A glycine ends the chain of the molybdopterin synthase sulfur carrier subunit, and in this protein family it is the residue that carries the sulfur. The target here, possibly one domain of the full protein, was the subunit from the PVC group: MIKVLFFAQLKDAFGVGERTMEAREGTTVSEFIQSLFEETAVARLKGLPMLYSINEDFVDENQALRDKDTLALLPPVAGG

The starting binder was an antibody Fv: VH: EVQLVESGGGLVQPGGSLRLSCAASGFTVSDYFIHWVRQAPGKGLEWVASIYTGFDLIYYADSVKGRFTISADTSKNTAYLQMNSLRAEDTAVYYCARSDDNGNYAYWGQGTLVTVSS VL: DIQMTQSPSSLSASVGDRVTITCRASQSGLIAVAWYQQKPGKAPKLLIYSNKFLQSGVPSRFSGSRSGTDFTLTISSLQPEDFATYYCQQLTSNPPTFGQGTKVEIK

All structures and outcomes were computed, with each change judged from a predicted interface and nothing measured. Numbering is sequential along each chain; binder residues carry VH or VL, and the rest are the target's.

At the start, VH Tyr52 and VH Phe55 covered the stretch from Leu45 to Pro49, while VH Asp101 and VH Asn102 hydrogen-bonded to the Met50 backbone. VL Leu30 lay against Glu56, Phe58 and Leu74, and CDR-L3 met Ala78 in the C-terminal tail.

In the first trial, VH Y59F was predicted to perform on par with the starting design, which remained the working design. The tyrosine had grazed Gln9, Ala78 and Gly79, whereas phenylalanine rested on Val77 and Ala78. The hydroxyl apparently contributed little.

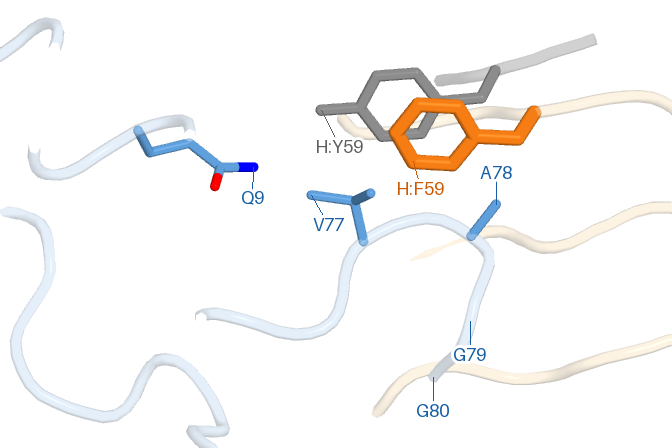
VH Y59F near Gln9 and Val77 to Gly80, with the old side chain gray, the new one orange and target residues blue. Dashes in these pictures mark polar contacts in a single prediction; a bond that most other predictions lack is treated as absent in the text.

With VL N51W in place, the binder was predicted to bind far more loosely. This CDR-L2 asparagine had only brushed Phe58, and the variant could not be placed on the target with confidence. Tryptophan may have been too bulky, though no reliable contacts showed this.

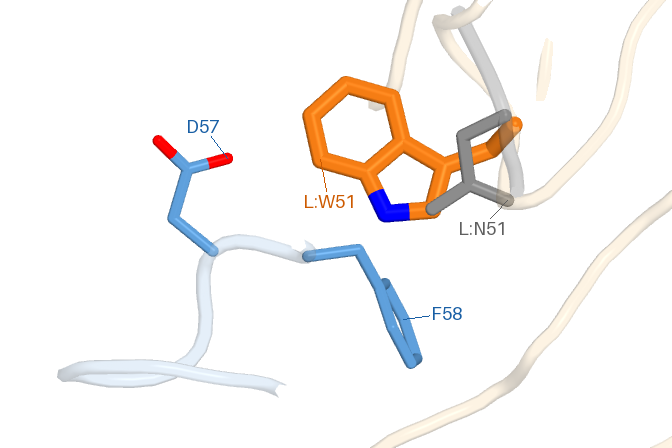
VL N51W beside Asp57 and Phe58.

Applying VH Y59R + VL I31P + VL N94Q sent expected binding sharply down. The original residues had lain near Gln9 and the tail, near Phe58, and against Ala78, respectively. The modelled complex again became uncertain; proline might have distorted CDR-L1, but no single replacement could be blamed.

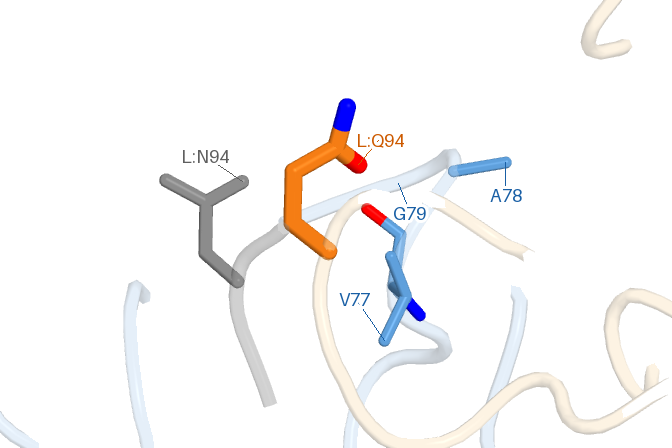
VL N94Q beside Val77, Ala78 and Gly79.

The VL L30I variant was predicted to perform worse than the working design. Isoleucine kept leucine's contacts with Glu56, Phe58 and Leu74, yet both CDR-H3 hydrogen bonds to Met50 disappeared, while VH Tyr59 gained one to Gln9. Branching closer to the backbone may have shifted how the whole Fv sat.

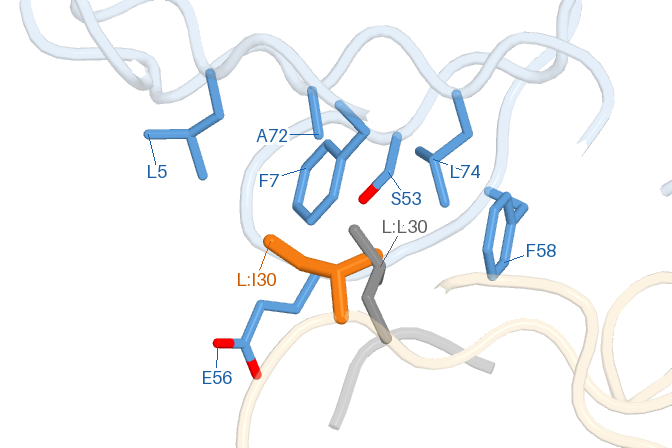
VL L30I among Phe7, Glu56, Phe58 and Leu74.

Once VH D101S was introduced, modelled binding tightened, and this became the working design. Serine kept the main-chain hydrogen bond to Met50, which needs no particular side chain. Elsewhere, VH Phe33 reached Ala78, VL Leu91 bonded backbone to backbone with Val77, and VL Asn94 traded packing on Ala78 for a hydrogen bond to the Gly79 backbone. Removing a charge beside a largely nonpolar loop plausibly let the interface settle.

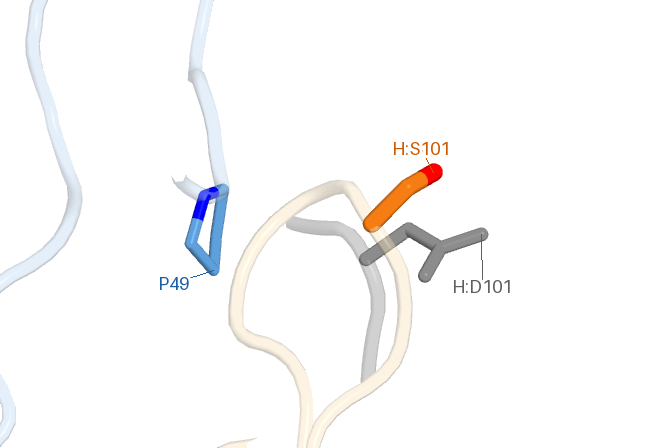
VH D101S next to Pro49.

With VH H35F + VL L91I, predicted binding went up, and both were kept. Phenylalanine, like histidine, made only glancing contact with Ala78. Isoleucine preserved the backbone bond to Val77 and added packing on Leu51, a natural partner for an aliphatic side chain. This trial could not divide the credit.

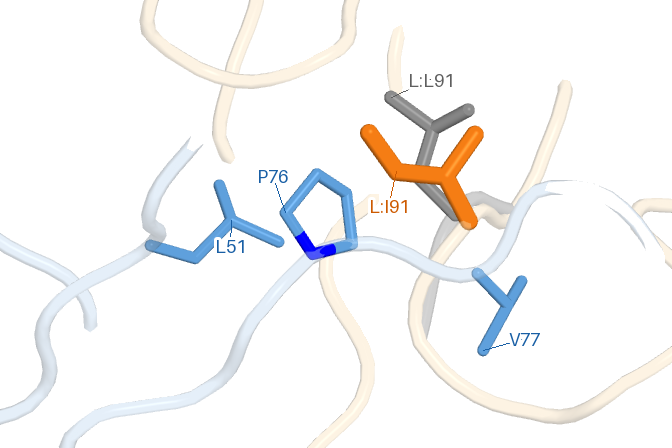
VL L91I with Leu51, Pro76 and Val77.

The VH F33Y variant was computed to outperform the working design and replaced it. Both rings sat against Pro49 and Ala78 from CDR-H1, so the contacts did not explain the gain from the hydroxyl.

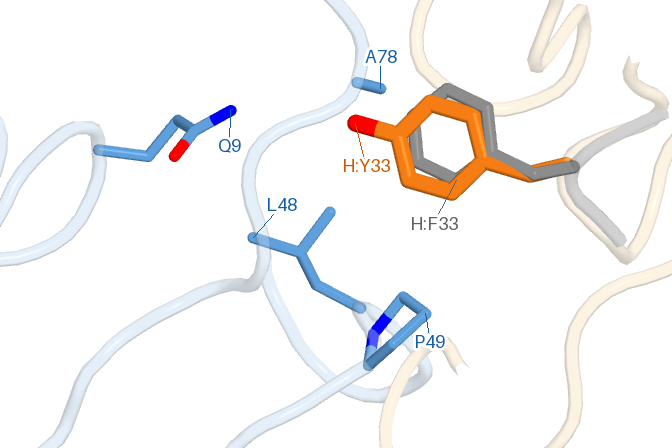
VH F33Y among Gln9, Leu48, Pro49 and Ala78.

Carrying VL N94D, the binder was predicted to bind about as before, so the working design stood. Aspartate reproduced asparagine's packing on Val77, Gly79 and Gly80 and its hydrogen bonds to both glycine backbones. The two side chains are similar in shape, and either can accept a hydrogen bond.

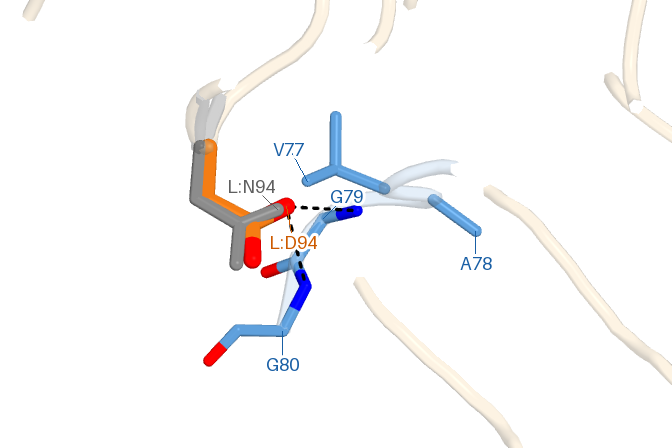
VL N94D along the tail from Val77 to Gly80.

Under VH L57E + VL I31R + VL I91H, expected binding stayed roughly flat, and none was retained. Glutamate hydrogen-bonded to Gln9, which leucine had merely skimmed, while arginine stayed as marginal to Phe58 as isoleucine had been. Histidine kept the contacts with Leu51, Pro76 and Val77 and added Gly80. The tail also shifted, with VH Tyr33 moving from Ala78 to Gly79 and VH Phe35 meeting both terminal glycines. Gains and losses may have cancelled.

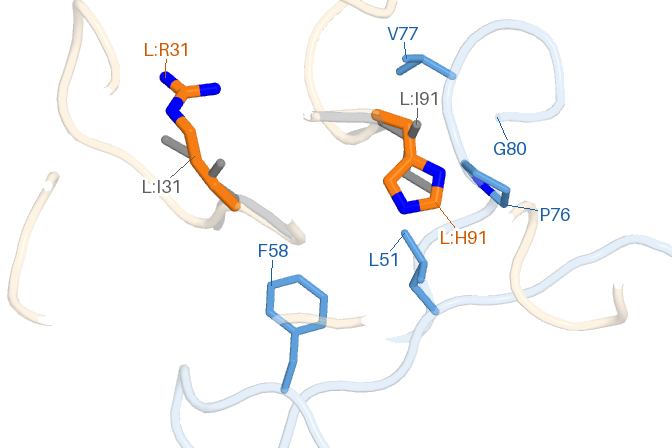
VL I91H and VL I31R, with Leu51, Phe58, Pro76, Val77 and Gly80.

The combination VH F55I + VH N102I + VL S93I was predicted to perform worse than the working design. VH Ile55 gave up the ring's packing on Leu45, Gly47 and Leu48, and VH Ile102 exchanged a hydrogen bond to Met50 for nonpolar contact with Met50 and Leu51. VL Ile93, like serine, hardly reached Val77. VH Tyr33 and VH Tyr52 gained contact with Leu48, but VL lost packing on Leu51, Phe58 and Asp60. Either VH replacement could plausibly have cost binding.

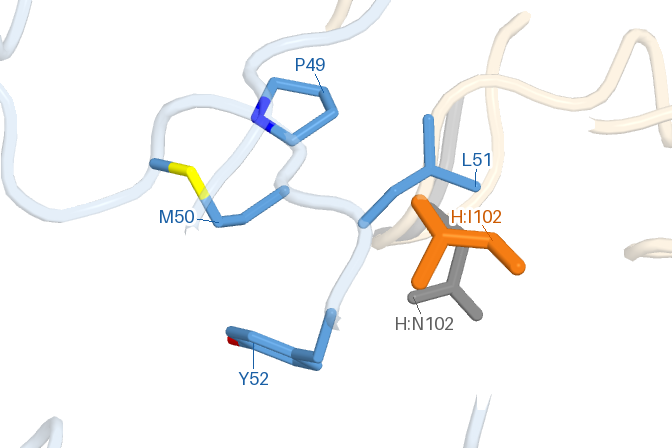
VH N102I beside the target's Pro49, Met50, Leu51 and Tyr52.

With VH F55L alone, modelled binding was about as tight as before, and phenylalanine stayed. Leucine lay against Arg44 and Leu48 instead of Leu45, Gly47 and Leu48, and VH Tyr52 slid from Pro49 to Leu48. This CDR-H2 position evidently did not require an aromatic ring.

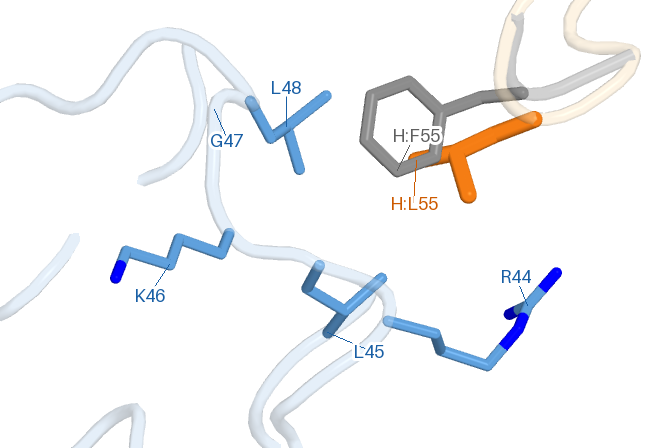
VH F55L along the stretch from Arg44 to Leu48.

When VH L57E + VH S99G + VL N94D was applied, predicted binding rose, and all three entered the working design. Glutamate again bonded to Gln9, glycine lost serine's faint contact with Pro49, and aspartate now touched only Val77, without asparagine's bonds to the glycines. VH Tyr33 and VH Phe35 engaged the end of the tail, as in the earlier variant containing VH L57E. Since VL N94D alone had been neutral, the gain probably involved the VH replacements, but neither was isolated.

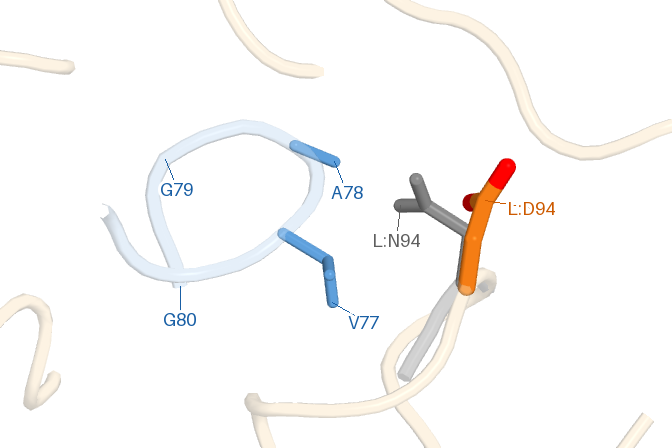
VL N94D with Val77, Ala78, Gly79 and Gly80.

The VH F35T + VH G103V variant was predicted to perform far worse than the working design. Threonine scarcely reached Gly79 and Gly80, where the ring had packed. Valine pressed against Pro49, Leu51, Pro76 and Gly80 from a CDR-H3 position where glycine had made only light contact. VH Asn102 lost its bond to Met50 and VL lost some packing, suggesting that the added bulk crowded the interface.

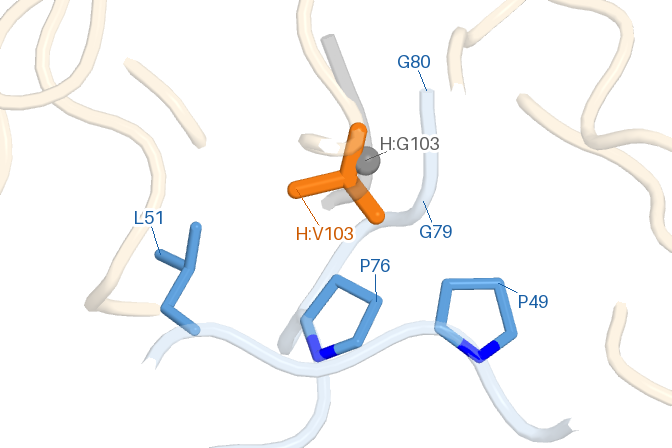
VH G103V among Pro49, Leu51, Pro76, Gly79 and Gly80.

Once VH F35H restored the original histidine, the binder was predicted to bind more loosely. Packing on Gly79 and Gly80 gave way to slight contact with Ala78, and VH Tyr105 and VL Pro96 lost their hold on Gly80. This isolated a benefit of phenylalanine in this background, probably as a flat, nonpolar surface for residues without side chains.

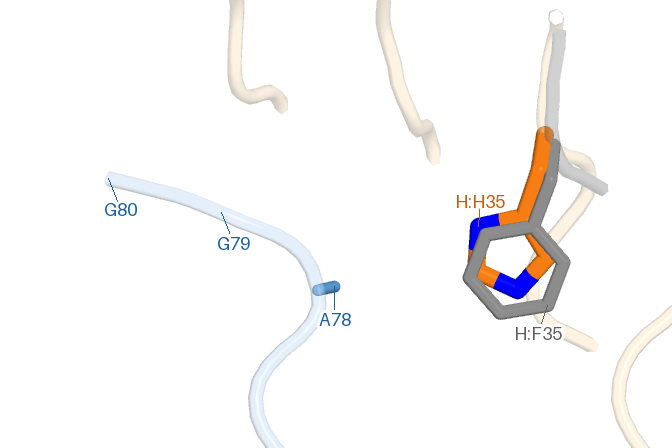
VH F35H near Ala78, Gly79 and Gly80.

With VH N102I + VH G103I, expected binding fell steeply. VH Ile102 lost the hydrogen bond and only skimmed Met50 and Leu51. VH Ile103 pushed against the same residues as valine had, and VH Tyr105 let go of Gly80. Both variants that replaced this glycine fared very poorly, consistent with a need for space or backbone flexibility, although each carried a second replacement.

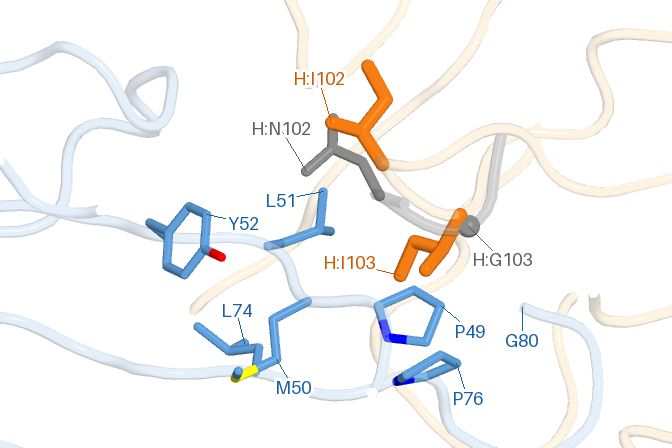
VH G103I and VH N102I, with Pro49, Met50, Leu51, Pro76 and Gly80.

The best design overall carried VH F33Y + H35F + L57E + S99G + D101S and VL L91I + N94D. Its modelled interface was confident, and it was predicted to bind far better than the start: VH: EVQLVESGGGLVQPGGSLRLSCAASGFTVSDYYIFWVRQAPGKGLEWVASIYTGFDEIYYADSVKGRFTISADTSKNTAYLQMNSLRAEDTAVYYCARGDSNGNYAYWGQGTLVTVSS VL: DIQMTQSPSSLSASVGDRVTITCRASQSGLIAVAWYQQKPGKAPKLLIYSNKFLQSGVPSRFSGSRSGTDFTLTISSLQPEDFATYYCQQITSDPPTFGQGTKVEIK

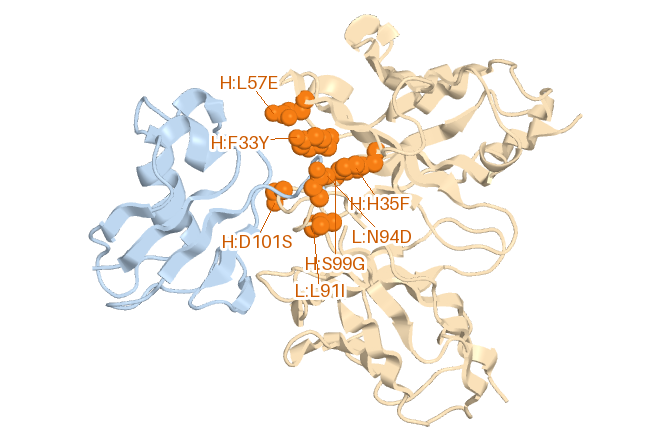
The final complex, with the target pale blue, the binder pale orange and side chains differing from the start as orange spheres.

For this target, the predictions favored enclosing the tail from Val77 to Gly80 with rings and backbone hydrogen bonds. Tyrosine at VH 33 and phenylalanine at VH 35 supplied surfaces, while VH Ser50, VH Tyr105 and the main chain of VL 91 supplied bonds. At the Met50 backbone they favored a small, neutral serine at VH 101, with asparagine retained at VH 102 and glycine at VH 103. Leucine suited VL 30 on the Phe58 and Leu74 patch, and either phenylalanine or leucine served at VH 55 beside Leu48. Glutamate at VH 57 paired with Gln9 and VL Arg66 with Asp57, though neither was tested alone. The predictions argued against tryptophan at VL 51, isoleucine at VL 30, histidine at VH 35 and, less certainly, branched hydrophobic side chains at VH 102 and 103.